Side-chain swaps in a minibinder against an ArsR-type protein

Our target is an HTH arsR-type domain-containing protein: MTTATQPSKAASDDACCSTASEGGLSEEAAEQVASLLKALADPVRLRLYSAIAARGEEVCVCDIPDVGVAQPTVSHHLRKLRDAGLVDCERRGTWVYYWAVPEALNAARDFMSGNAPGA

We start from this 86-residue minibinder: QISEKELDEFLEEFMDKNFQILQKIGGLKISKKQFYNNFHVFKDESDADEFFDEVSPDPESREELIEAFLKMQKDMEEFLKEFDLQ

Backbone model:
Amino acid sequence: MTTATQPSKAASDDACCSTASEGGLSEEAAEQVASLLKALADPVRLRLYSAIAARGEEVCVCDIPDVGVAQPTVSHHLRKLRDAGLVDCERRGTWVYYWAVPEALNAARDFMSGNAPGA
Amino acid sequence: QISEKELDEFLEEFMDKNFQILQKIGGLKISKKQFYNNFHVFKDESDADEFFDEVSPDPESREELIEAFLKMQKDMEEFLKEFDLQ
């Protein structure tokens, strides 16, 4: 099997190059990263995510800073962040707590680093 | 194409109307903000059942509450698909 025409030159960086040499992201990885990026491509969601992530711990939704939209809209955007795997939540009685999922951000960071060589 | 302001107004109106409907069914012991915050976090029907057991003072209305709530979630999802906001 000839990997990508003598990948030895790119093979010294196979972890990075094999991603690119395999035609870039797999279909599954592309769907995951696109879902993540789409979830963050909204100023309100960016602000909500950053506020949650800055806590470094779980935060009750009632303590999330005001980002200029009504509470139902906050809940809607939090659901979109959760569906993308950027935050997770837990209901405790009638209270809902959110926290940032660092692993999801790492996947997006790894993609952008691999996709912007020498940035 | 819906603006953030239009989305904000729609969601507030939709959720307020639905909270009032649920209050008429079962007189929930939560604030509107708590209802808004819980609306999207249910994992399955069992979780919804636990929630309404905690907040509904009348166990006889719980089945109707759960049924109405799940329909409201479905209606919300269908409406948001029309606006490409999923």
């Amino acid at each position: 099997m000839t990997t990508a025409t003598q990948p030895s030159k790119a093979a010294s960086d196979d972890a990075c190059c094999s991603t690119a040499s395999e035609g870039g992201l797999s279909e599954e990885a592309a769907e995951q990263v696109a879902s993540l990026l789409k979830a963050l491509a909204d100023p309100v969601r960016l602000r909500l995510y950053s506020a949650i992530a800055a806590r470094g711990e779980e935060v009750c939704v009632c303590d999330i800073p005001d980002v200029g939209v009504a509470q139902p809209t906050v809940s809607h955007h939090l659901r979109k962040l959760r569906d993308a795997g950027l935050v997770d939540c837990e209901r405790r009685g009638t209270w809902v707590y959110y926290w940032a999922v660092p692993e999801a951000l790492n996947a997006a960071r790894d993609f952008m680093s691999g996709n912007a060589p020498g940035a | 194409q819906i603006s953030e302001k239009e989305l904000d107004e729609f969601l507030e109106e939709f959720m307020d109307k639905n909270f009032q409907i649920l209050q008429k069914i079962g007189g929930l012991k939560i604030s509107k903000k708590q209802f808004y915050n819980n609306f999207h976090v249910f994992k399955d029907e069992s979780d919804a059942d636990e929630f309404f057991d905690e907040v509904s003072p009348d166990p006889e209305s719980r089945e109707e509450l759960i049924e109405a709530f799940l329909k409201m979630q479905k209606d919300m999802e269908e409406f948001l698909k029309e606006f490409d906001l999923q």

Let's walk across the site. One side is a target helix presenting Q71, P72, T73, S75, H76 and R79, met by binder helices 1, 2 and 4. On the other, target strands and a loop present R91, T94 and V96 to binder helices 2 and 3 and nearby loops. Every structure here is modelled, and every outcome is a prediction drawn from those models rather than a measurement. Each variant makes swaps in the current lead, the best binder so far.

1. Following D47S, F51M and L85V, the binder is predicted to bind less tightly than the starting design. S47 gives up a salt bridge to target R91, and M51 keeps the phenylalanine's contact with R91 but loses target T94. Position 85 has no steady contact either way. Weaker engagement around the arginine may be the cost.

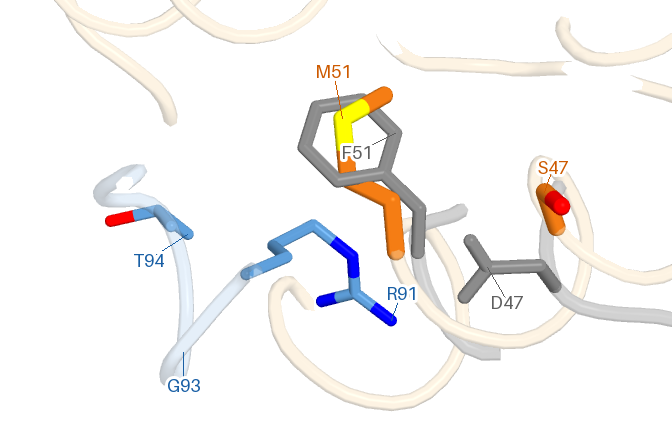
F51M and D47S beside target R91, G93 and T94, with old side chains gray, new ones orange and target residues blue. Here and below, any dashes link polar atoms that lie close in one sampled model; some don't hold up in repeat predictions, and the text doesn't count them.

2. By the model's reckoning, the E4Y variant is a far weaker binder than the current lead. E4 lies against target V69, close to the like charge of target D42. Tyrosine leaves V69, hydrogen-bonds to D42 and touches target V44. That sounds attractive, so the contacts don't explain the loss.

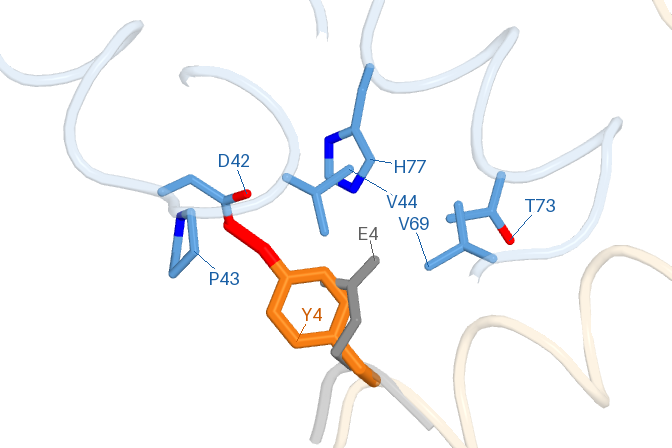
E4Y near target D42, V44 and V69.

3. L11S with N38F, both within the binding region, strongly disfavors predicted binding. L11 normally covers target P72, T73 and H76, while N38 hydrogen-bonds to the backbone of target T94. The variant cannot be placed reliably. Losing either the nonpolar cover or the amide could be responsible.

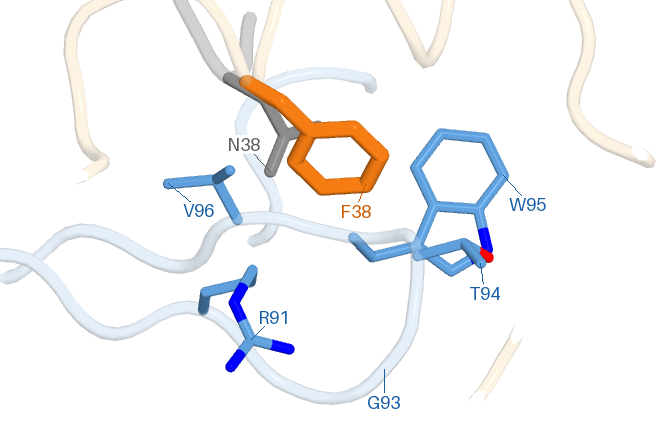
N38F beside target R91, T94 and V96.

4. Carrying F51E, the binder is probably far weaker than the current lead, and the model finds no convincing way to seat it. F51 rests against target R91 and T94. You might expect an acid to suit arginine, but binder D47, E50 and E54 already supply that charge. Another acid may crowd them while removing a useful nonpolar surface.

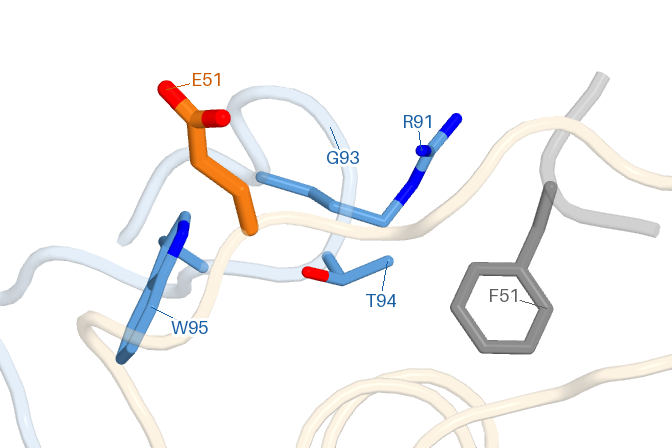
F51E laid onto the earlier design's pose, near target R91 and T94.

5. Introduced into this binder, K33Q with E77D is a predicted improvement. Q33 largely withdraws from target Q71, where the lysine rested. E77 had no steady partner, but the shorter D77 forms a salt bridge with target R79, and binder H40 gains a backbone hydrogen bond to target R82. These links plausibly help, though neither swap is tested alone. Both carry forward into the new lead.

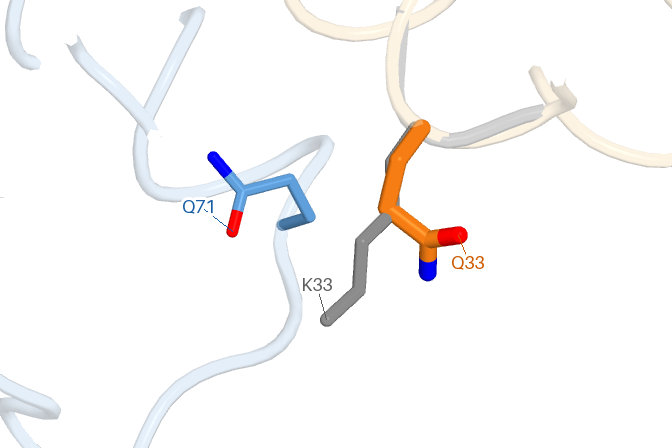
K33Q beside target Q71.

6. What happens to predicted binding with E54Q is that it stays about level. In the current lead, E54 lies against target G93; glutamine only grazes target R91, G93 and T94. The charge seems dispensable here, but with nothing gained we keep E54.

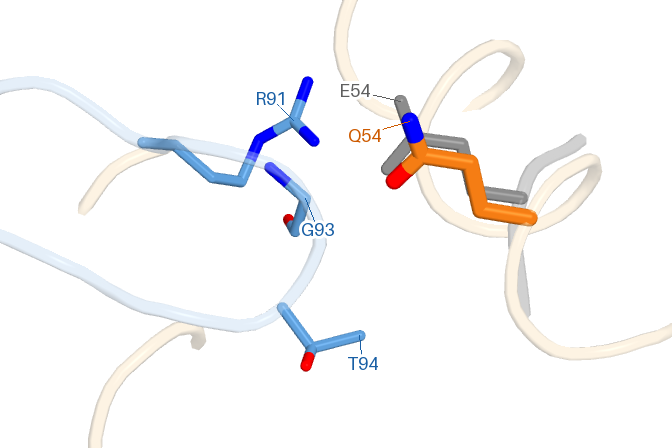
E54Q near target R91, G93 and T94.

7. Following N38D, the binder is expected to bind far less tightly. The hydrogen bond to the backbone of target T94 disappears, leaving aspartate skimming target R91 and V96. Binder L11 also loses target H76, and binder H40 its bond to R82. Aspartate has asparagine's shape without its hydrogen-bond donor, which suggests the donor matters.

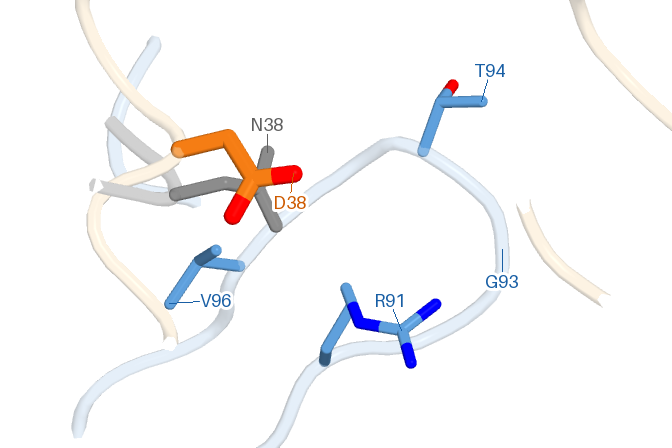
N38D near target R91, T94 and V96.

8. By the model's reckoning, the variant with D8E, E12V and K43D is far weaker than the current lead. E8 keeps the hydrogen bond to the backbone of target A70 but drops the one to T73. Position 12 moves from target A70 to P72, and D43 forms a salt bridge with target R82. Elsewhere, binder I30, H40 and D47 lose links to target T94, R82 and R91, respectively. These scattered losses may outweigh the new bridge.

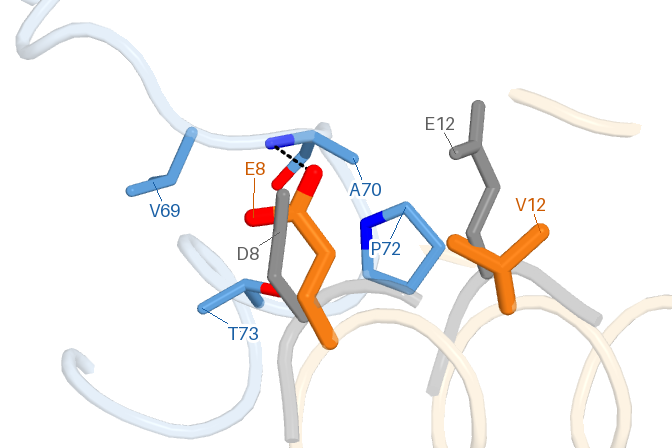
D8E and E12V beside target V69, A70, P72 and T73.

9. Together in the binding region, E4D, F51E and E54P strongly disfavor computed binding. The original residues sit by target D42, R91 and G93, respectively; the variant has no dependable placement. F51E was damaging alone and may be explanation enough, though proline could also disturb binder helix 3.

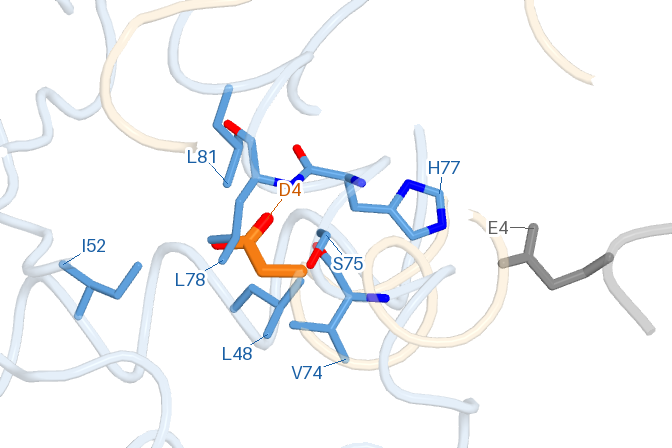
E4D laid onto the earlier design's pose, with target residues including V74, S75 and H77.

10. Carrying N37Q, D47Q and E54Y, the binder is predicted to be weaker than the current lead. Q37 trades a hydrogen bond to target Q71 for one to the backbone of V96, and adds contact with W95. Y54 extends from target G93 to T94, while Q47 loses the salt bridge to target R91. The new contacts apparently don't repay the losses, but we can't single out a swap.

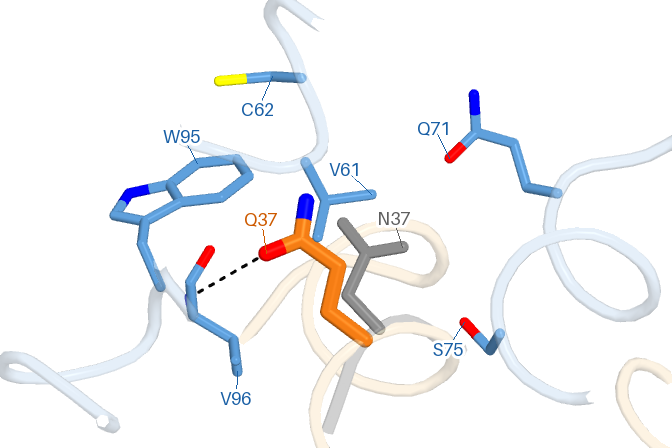
N37Q among target V61, Q71, W95 and V96.

11. Introduced together, D8E and E54Q are a large setback for modelled binding. D8 hydrogen-bonds to target T73 and the A70 backbone, whereas the longer E8 merely leans on T73. Binder L11 loses T73, binder N37 loses its bond to target Q71, and Q54 stays against target G93. Since E54Q alone was neutral, suspicion falls on D8E in this setting.

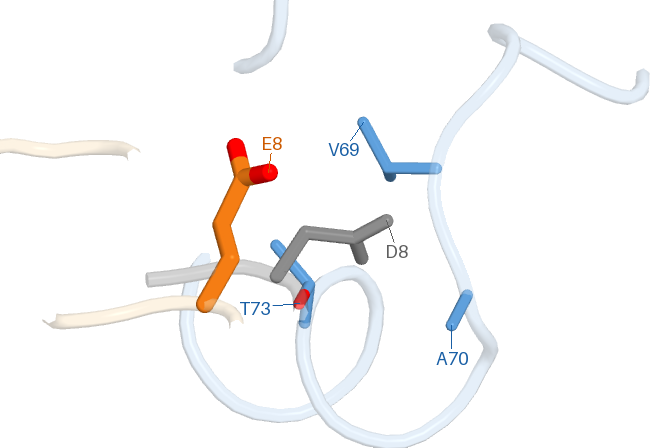
D8E beside target V69, A70 and T73.

12. With F51Y, predicted binding goes sharply down. Either ring rests against target R91, and binder L11 even gains contact with target P72, so the contacts offer no explanation. Perhaps the added hydroxyl is poorly accommodated.

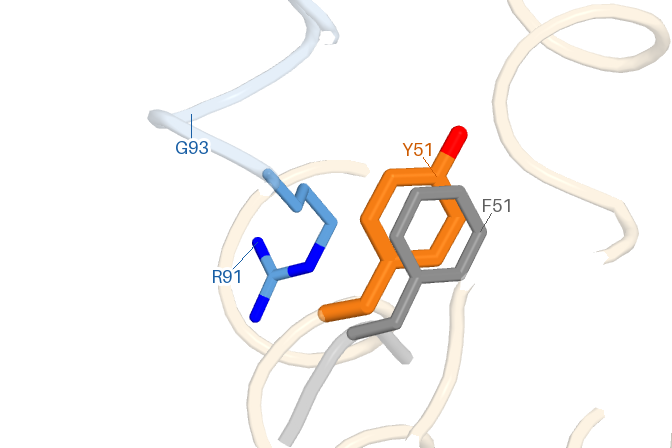
F51Y beside target R91 and G93.

13. Following N37I and K43D, the binder is expected to bind about as tightly as the current lead. Isoleucine gives up the hydrogen bond to target Q71 but nestles among V61, Q71, W95 and V96. D43 pairs with target R82, which the lysine hardly reached, while binder D47 and D84 lose salt bridges to target R91 and K80. Gains and losses may cancel, and neither swap is kept.

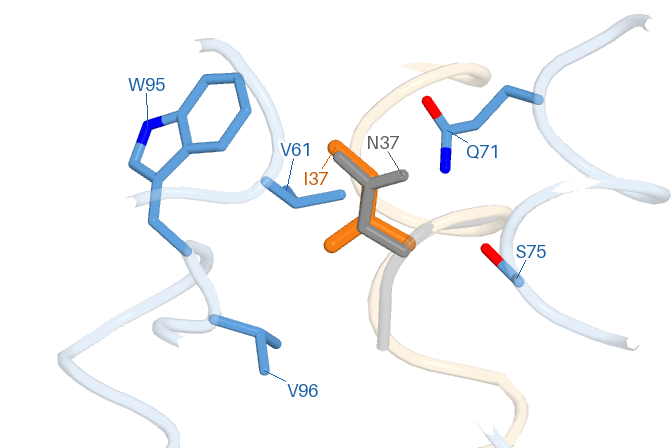
N37I among target V61, Q71, W95 and V96.

14. By the model's reckoning, the variant with H40F, P57K and D77E is a far weaker binder. In the current lead, H40 touches target S75 and R79, D77 pairs with R79, and P57 sits in a loop without steady target contact. The variant yields no trustworthy complex. Undoing the earlier swap at 77 or loosening the loop could matter, but we can't separate the effects.

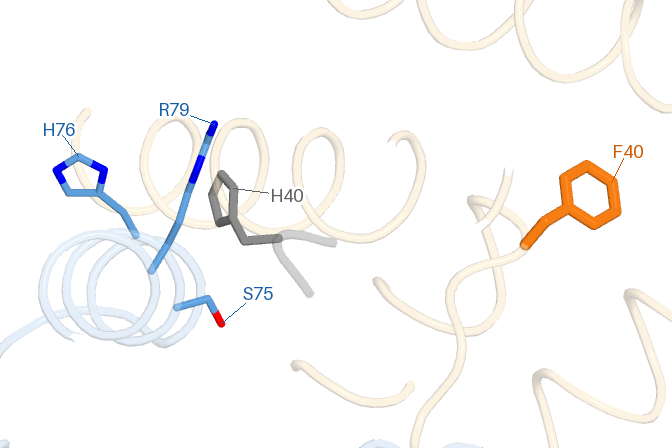
H40F laid onto the earlier design's pose, beside target S75, H76 and R79.

15. D8A with Q34D, both at the interface, strongly disfavors predicted binding. Alanine cannot make the aspartate's hydrogen bonds to target A70 and T73, and D34 loses the glutamine's bond to target T94. Releasing both sides of the site at once is a plausible cause.

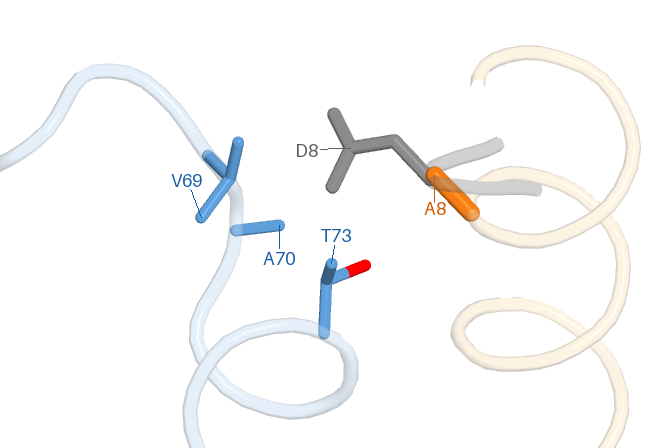
D8A near target V69, A70 and T73.

16. Carrying D8E, H40F and F42L, the binder is predicted to be stronger than the current lead. F40 keeps the histidine's contacts with target S75, R79 and R82, and adds H76. E8 again only leans on target T73, L42 mostly leaves target R91, and binder D47 loses its bridge to R91. Broader nonpolar contact at 40 may compensate, although nothing isolates it. Notice that D8E and H40F each appeared in much poorer variants, so context seems to matter. All three swaps carry forward.

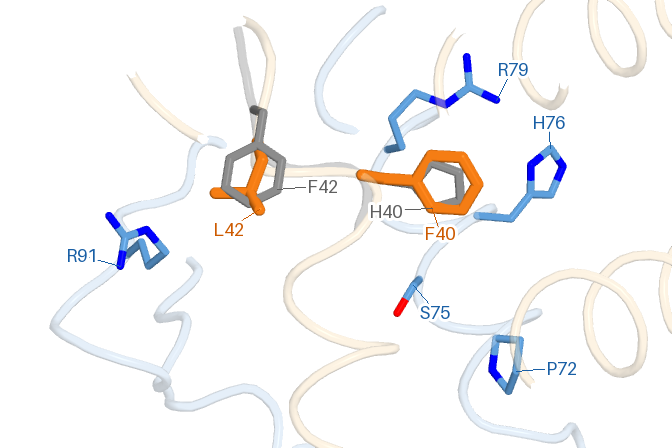
H40F and F42L with target S75, H76, R79 and R91.

17. Introduced into this lead, Y36E is an improvement for predicted binding, and we keep it. Like tyrosine, glutamate lies against target Q71 and P72 and makes a backbone hydrogen bond to S75. Binder E12 gains contact with target P72. The ring seems unnecessary, though so modest a change in contacts doesn't fully explain the gain.

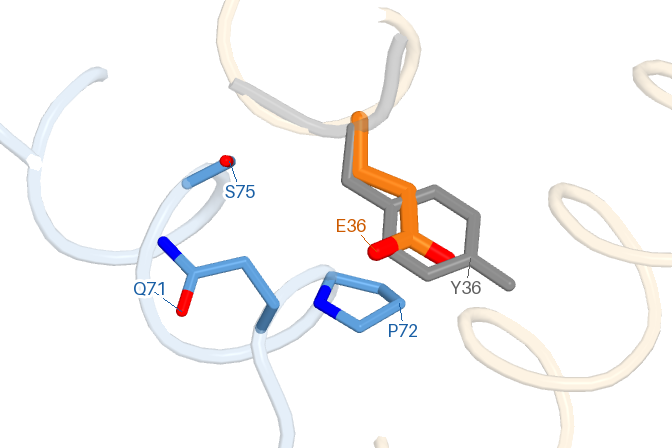
Y36E beside target Q71, P72 and S75.

That leaves variant 17 as the overall best, carrying D8E, K33Q, Y36E, H40F, F42L and E77D. Its interface is confidently modelled, and it is predicted to bind far better than the start.

Here is its sequence: QISEKELEEFLEEFMDKNFQILQKIGGLKISKQQFENNFFVLKDESDADEFFDEVSPDPESREELIEAFLKMQKDMDEFLKEFDLQ

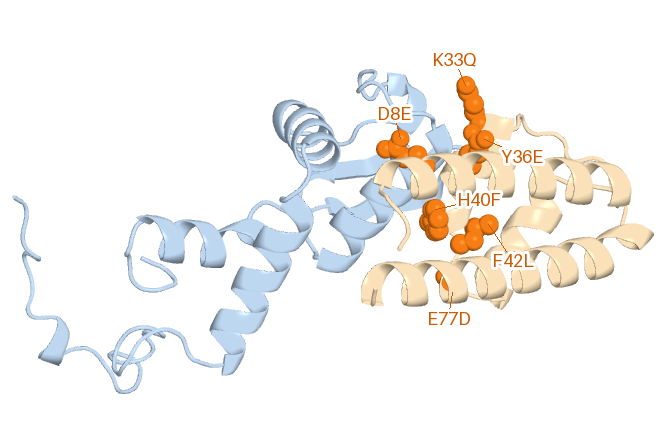
The whole final complex, with the target pale blue, the binder pale orange and side chains that differ from the start as orange spheres.

So what does this target want? The predictions favor designs that cover its helix around P72 and H76 with nonpolar side chains, here binder L7, L11, M15, F40 and L80, and they prefer glutamate to tyrosine at binder position 36. At target T94, they favor neutral amides that can hydrogen-bond, binder Q34 and especially N38. Target R91 is best met by binder F51 with acids nearby, although the bridge from binder D47 can be spared. The favored designs keep an acid at binder position 8, by target T73, and aspartate at 77, though its bridge to target R79 is absent from the final model. Binder position 37 takes asparagine, or isoleucine when accompanied by K43D.

The predictions argue against tyrosine at binder position 4, aspartate at 38, and glutamate or tyrosine at 51. They also caution against counting on a new salt bridge or hydrogen bond without checking what the rest of the interface gives up.